Mutations in a nanobody against 5-hydroxyisourate hydrolase

The nanobody covers a surface of Bacillaceae 5-hydroxyisourate hydrolase made mostly of strands, where exposed backbone lies among hydrophobic side chains, asparagines and glutamates. All structures and binding outcomes here are computed predictions, and none comes from an experiment.

Target sequence: MALTTQVLDLTHGKPAENVLVELYMRHEQSFQRELINANYTNTEGLLEAPLLTEKQMMKADYEILFYIGDYFRKKNLELEEPVFLDIIPIRFGINDETSHYHVPLHVSTWGYQIYQEKLS

Starting nanobody: QVQLVESGGGLVQAGDSLRLSCAASGRTIRNLLMAWFRQAPGKEREFVAAILPAVDKTYYADSVRGRFTISKDNAKNTVNLRMNSLKSEDTAIYYCAAAVNGYVREPGEEDFYDYWGQGTQVTVSS

A model of the two together, with the target as the first chain:
């Protein structure tokens, strides 16, 4: 069981490579967040390793940050500053650490869609 | 396939400074969690320092905190360990390690690292 993600670039109809993805664990009674994992997406828009492996899965509140503004700037898009979507924060909870959570992000310069695929 | 080659080791006197370098080939270190470990004769290999792939967050063993500095040079594809105020107990073989998983809650766990260098000897004489 794991926490995984994928970034798909709707503007270009392909996976988004080299998007920075950060995972934080949230602490219920403070605004402080603990950084758990960070890496860049590969050529398939995936992280080479899960954000949380089976041994790392824990019931908690989390936040993923997707750094899509930097990604679109590098694609040679002529974007006005400040960009409309720079960093997309997704706050969610895991209440069943035995499940697999796949959280793909479909993104363009003007919008995004996020959803959960619970595969077991 | 990542290959890691350490350099910069040697014999120094206590109180001296030394800079270790780890050159990576096969892929960019930008996406890798990079770390230094060390092993003194007759001892288990122990964590020294780590640096995250993307956020320049660093972690240090208590025994080296304030004396050692880990850094990355993505342009040269190297990770460095600057060692100041060296002590005889710093004598060890120093290993560069890399992980594709950016998980950072237990950076001292050897099992999280996928690639290892062959090591470079650092000897600190009194």
């Amino acid at each position: 069981m794991a926490l995984t993600t994928q970034v798909l670039d709707l503007t270009h109809g392909k996976p988004a490579e080299n998007v920075l993805v950060e995972l934080y664990m949230r602490h219920e009674q403070s605004f402080q967040r603990e950084l758990i994992n960070a890496n860049y997406t590969n050529t398939e828009g995936l992280l080479e390793a899960p954000l949380l492996t089976e041994k790392q899965m824990m019931k908690a509140d989390y936040e993923i940050l997707f750094y899509i503004g930097d990604y679109f700037r590098k694609k040679n898009l002529e974007l006005e500053e400040p960009v409309f979507l720079d960093i997309i924060p997704i706050r969610f909870g895991i209440n069943d650490e035995t499940s697999h959570y796949h959280v793909p992000l479909h993104v363009s310069t003007w919008g995004y869609q996020i959803y959960q695929e619970k595969l077991s | 396939q990542v290959q890691l080659v350490e350099s910069g080791g040697g014999l120094v006197q206590a109180g001296d400074s030394l800079r270790l370098s780890c050159a990576a080939s096969g892929r960019t270190i930008r996406n890798l969690l990079m770390a230094w470990f060390r092993q003194a004769p007759g001892k288990e290999r122990e964590f020294v320092a780590a640096i995250l792939p993307a956020v320049d967050k660093t972690y240090y063993a208590d025994s080296v905190r304030g004396r050692f500095t880990i850094s990355k040079d993505n342009a040269k594809n190297t990770v460095n360990l600057r060692m100041n105020s060296l002590k005889s107990e710093d004598t060890a073989i120093y290993y560069c390690a890399a992980a594709v998983n950016g998980y950072v809650r237990e950076p001292g766990e050897e099992d999280f690292y996928d690639y290892w260098g062959q090591g470079t000897q650092v000897t600190v004489s009194s």

Numbering is sequential along each chain, not by an antibody scheme. Initially, the binder's CDR3 runs along target residues Glu34 to Asn39, CDR2 rests against target Leu20, Glu22, Asn39 and Tyr40, and CDR1 reaches target Asn39, Tyr40 and Glu48. Each trial mutates the working design, the best so far, and its mutations are kept only if it ranks higher.

Trial 1, L52Y/G102N, ranks lower than the start. In CDR3, Asn102 hydrogen-bonds to the backbone of target Ala38, replacing the glycine's backbone bond to Asn37, while Tyr52 in CDR2 finds no steady partner. Several contacts with target Asn39 and Tyr40 disappear, suggesting that the larger residues unseat neighbouring loops.

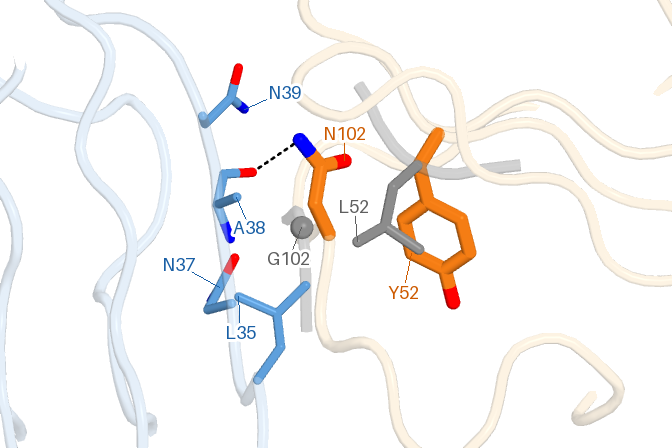
G102N and L52Y near target Leu35 and Asn37 to Asn39, with old side chains gray, new ones orange and target residues blue. In every panel, a dashed line is a polar contact in that particular model; the discussion ignores those that don't recur across predictions.

Trial 2, Y103F/P107A, is predicted to improve binding and becomes the working design. Phe103 in CDR3 keeps the tyrosine's contacts with target Ile36 and Gln56 and adds target Leu52. This largely nonpolar patch may suit a ring without a hydroxyl. Position 107 has no steady contact before or after, but could contribute through loop shape.

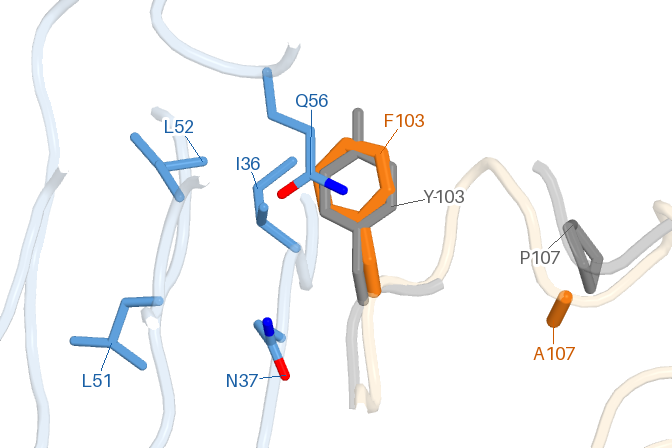
Y103F and P107A with target Ile36, Leu52 and Gln56.

Trial 3, A54F/G102H, ranks far lower. Ala54 in CDR2 only grazes target Leu20 and Tyr40, whereas Phe54 lies against Ala38 to Tyr40, and His102 bonds to the Ala38 backbone. Binder Asn31 and Pro53 lose contacts with target Asn39, possibly through crowding.

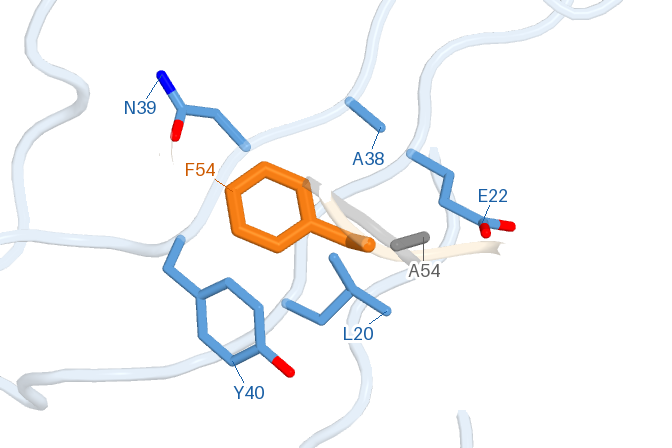
A54F beside target Leu20 and Ala38 to Tyr40.

Trial 4, R30T/Y59F, leaves the ranking about level and is not kept. Thr30 in CDR1 gives up the arginine's hydrogen bond to target Asn18 and its packing against Asn18 and Tyr40, but also removes a positive charge near target Lys74. These effects may offset each other. Position 59 loses only a glancing contact with target Leu35.

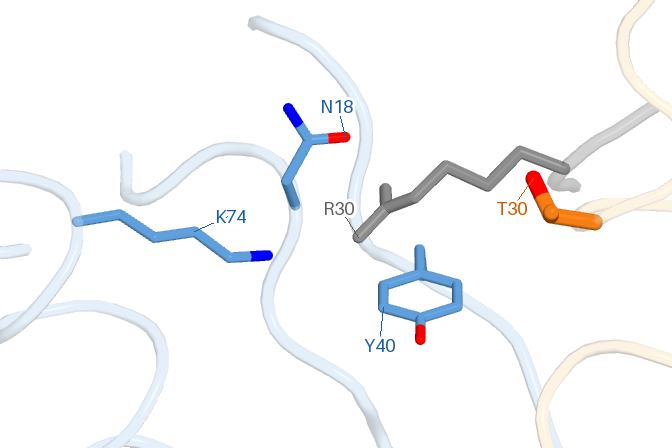
R30T with target Asn18, Tyr40 and Lys74.

Trial 5, A54L/G102M, is predicted to impair binding severely. Two small residues facing the target become bulky, and the binder can no longer be placed reliably. Crowding is plausible, but there are no contacts to confirm it.

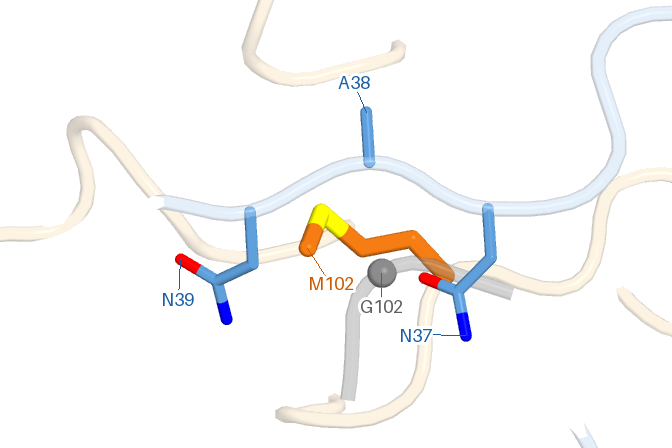
G102M beside target Asn37, Ala38 and Asn39.

In trial 6, F103H/R105K ranks lower. Lys105 in CDR3 preserves the salt bridge to target Glu34. His103 still meets target Ile36 and Gln56 and adds a backbone bond to Asn37, but loses target Leu52. A polar ring may suit this patch less well.

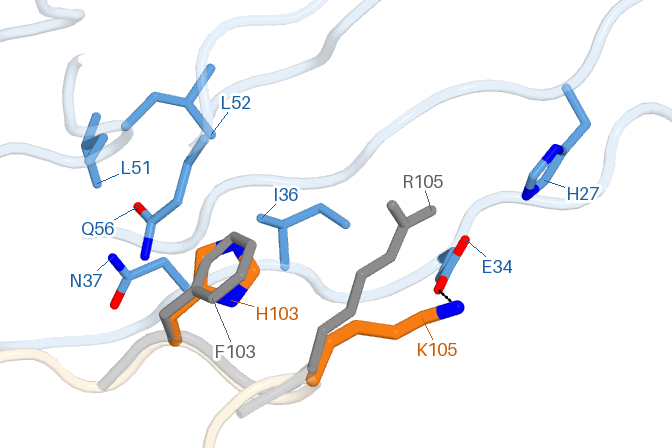
F103H and R105K with target Glu34, Ile36, Leu52 and Gln56.

Trial 7, A54P/Y59R, ranks far below the working design. Pro54 settles against target Ala38 and Tyr40, while Arg59 has no lasting contact. Binder Pro53 parts from target Asn39, and binder Val100 from target Glu48. Consecutive prolines may distort CDR2, although the new charge could also matter.

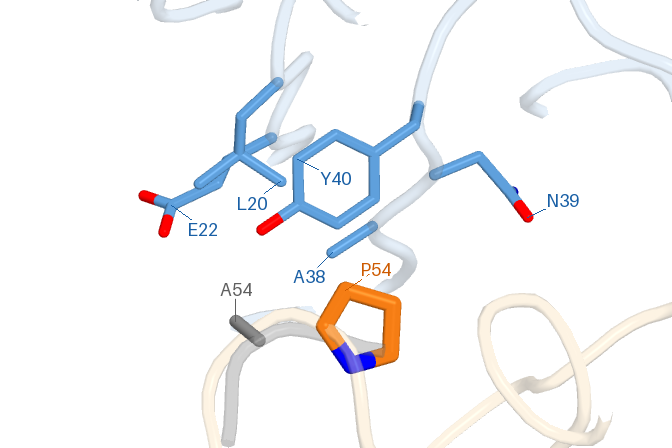
A54P near target Ala38, Asn39 and Tyr40.

For trial 8, V100Y/F103L, the prediction is greatly impaired binding. Val100 in CDR3 rests against target Glu48, but the larger tyrosine merely brushes Asn39 and Ala49. Leu103 misses target Leu52, and binder Asn101 loses target Ala49, suggesting a poorer fit along the loop.

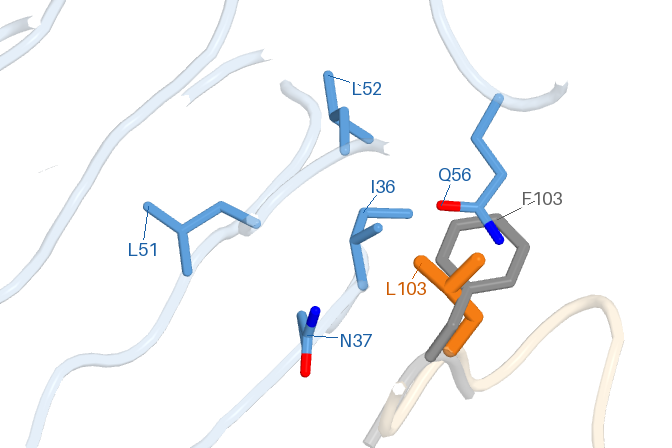
F103L with target Ile36, Asn37, Leu52 and Gln56.

Trial 9, R30T/A54F, ranks far lower and yields no dependable bound structure. Because R30T was tolerated in trial 4, bulk at position 54 is the likelier cause.

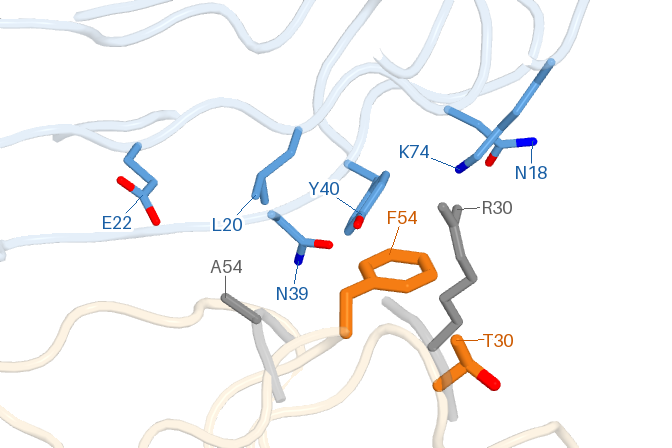
A54F and R30T near target Asn18, Leu20, Asn39 and Tyr40.

Trial 10, N101M/R105N, is predicted to impair binding sharply. It removes the side chains that hydrogen-bond to target Asn37 and pair with target Glu34. Methionine cannot reproduce an amide's hydrogen bonding, but the modelled complex is too uncertain to show new contacts.

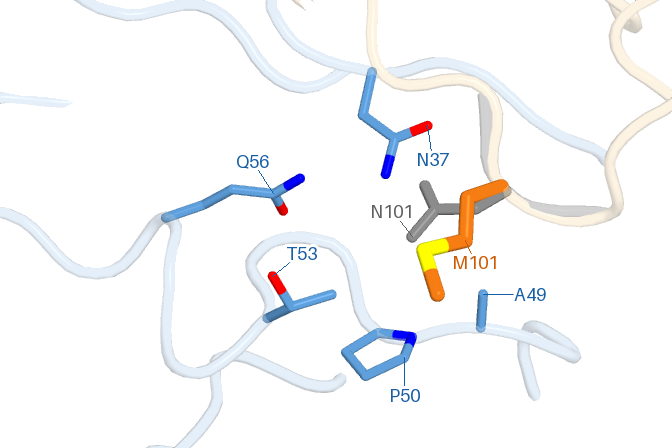
N101M with target Asn37, Ala49 and Thr53.

In trial 11, F103Y/R105L ranks lower. The restored tyrosine touches the same target residues as the phenylalanine, while Leu105 reduces the salt bridge with target Glu34 to a faint contact. Either the returning hydroxyl or a nonpolar group beside the acid could be responsible.

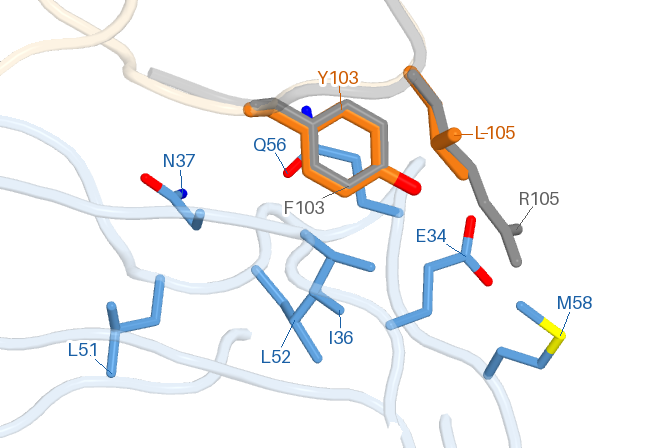
F103Y and R105L with target Glu34, Ile36, Leu52 and Gln56.

Trial 12, N31R/F112H, ranks higher, and both mutations enter the working design. Arg31 in CDR1 keeps the backbone bond to target Asn39 and reaches further, forming a salt bridge with Glu17 and hydrogen bonds to Asn18 and the Thr41 backbone. Binder Arg30 gives up its own bond to Asn18, and position 112 loses a marginal contact with target Gln56. The arginine's wider polar network is the likelier explanation, though it is not tested alone.

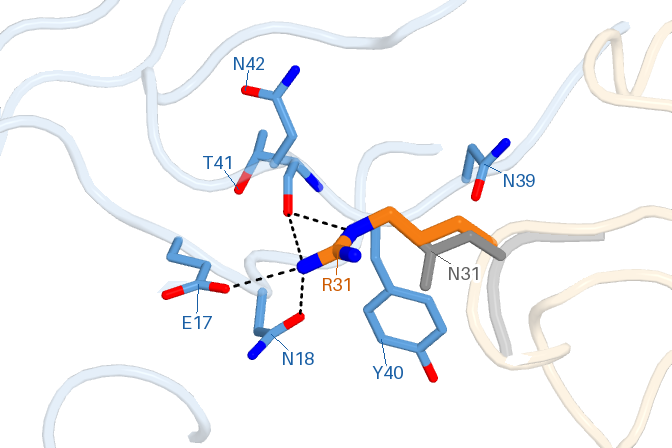
N31R among target Glu17, Asn18 and Asn39 to Asn42.

Trial 13, G102T/R105N, leaves predicted binding essentially unchanged and is set aside. Where the glycine now makes only light contact, Thr102 hydrogen-bonds to target Asn37 and the Ala38 backbone. This may compensate for losing both the salt bridge to target Glu34 and the bond from binder Asn101 to Asn37.

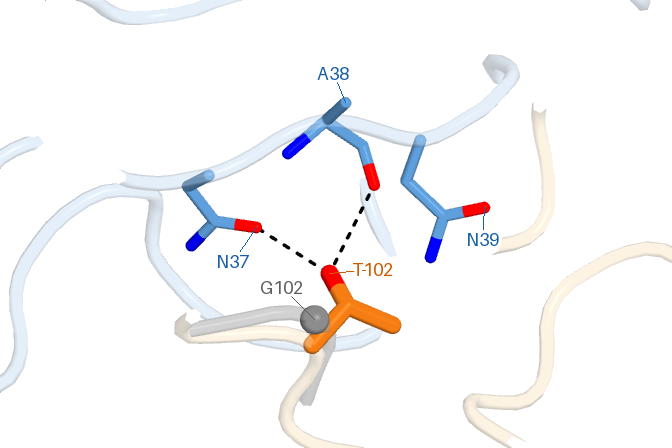
G102T beside target Asn37, Ala38 and Asn39.

Trial 14, N101E/R105K, ranks much lower. Lys105 retains the pairing with target Glu34, but Glu101 loses the bond to target Asn37 and only skims Ala49 and Thr53. Since trial 13 tolerates losing that bond, the glutamate's length or charge may be the greater problem.

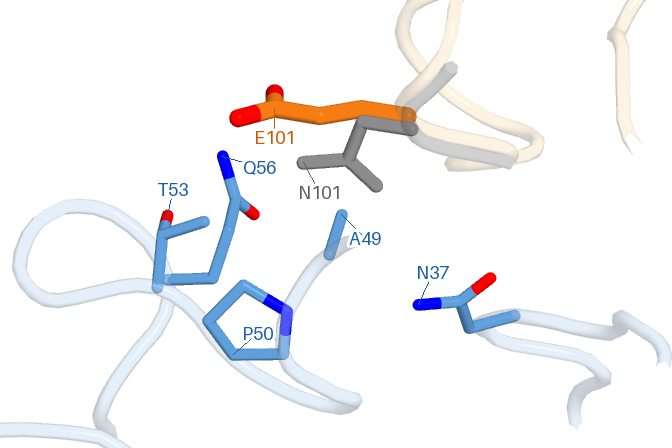
N101E with target Asn37, Ala49 and Thr53.

Trial 15, P53G/G108M, is predicted to improve binding and is carried forward. Neither new residue contacts the target steadily, and the proline's packing against target Asn39 and Tyr40 is gone. Binder Ala54 now lies against Ala38 and Asn39, while binder Arg31 gains a bond to the Tyr40 backbone but loses its Glu17 salt bridge and some packing. A more flexible CDR2 may seat better, though the contacts do not clearly explain the gain.

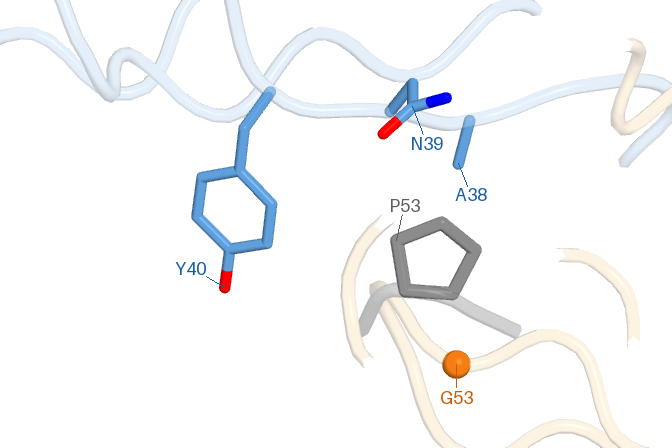
P53G near target Ala38, Asn39 and Tyr40.

Trial 16, L52E/Y59F, ranks far lower. Binder Leu52 by now rests against target Ala38, which Glu52 hardly reaches, and Phe59 again loses the light touch on target Leu35. Y59F was tolerated in trial 4, so a charge placed at a nonpolar contact is the more probable cause.

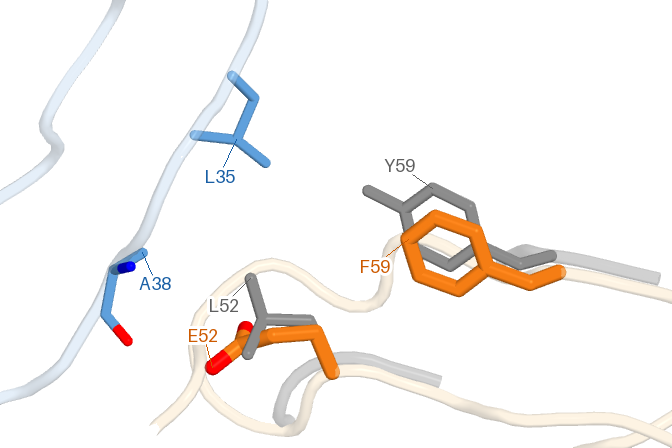
L52E and Y59F with target Leu35 and Ala38.

The best design comes from trial 15 and carries N31R/P53G/Y103F/P107A/G108M/F112H. It ranks far higher than the start, and its interface is predicted with confidence.

Final nanobody: QVQLVESGGGLVQAGDSLRLSCAASGRTIRRLLMAWFRQAPGKEREFVAAILGAVDKTYYADSVRGRFTISKDNAKNTVNLRMNSLKSEDTAIYYCAAAVNGFVREAMEEDHYDYWGQGTQVTVSS

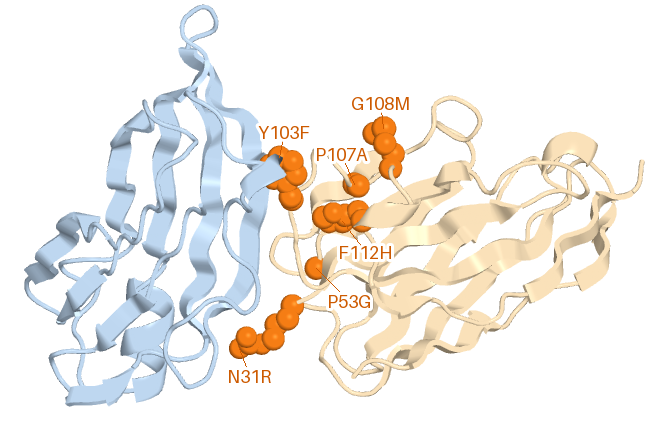
The final complex, with the target pale blue, the binder pale orange and side chains that differ from the start as orange spheres.

Against this target, the predictions favor a CDR3 with Phe103 on the patch of target Ile36, Leu52 and Gln56, Val104 paired backbone to backbone with target Ile36, a compact Val100, and a short, neutral Asn101 beside target Asn37. Binder Arg27 and Arg105 meet target Glu48 and Glu34, although the latter pairing appears dispensable alongside Thr102. In CDR1 they favor a long hydrogen-bond donor at 31, reaching target Asn18 and the backbone of Tyr40 and Thr41. In CDR2 they favor nonpolar Leu52 and small residues at 53 and 54. They argue against bulk or proline at binder position 54, methionine or glutamate at 101, and glutamate at 52, and less clearly against asparagine, histidine or methionine at 102. Because every trial pairs two mutations, each preference remains an inference.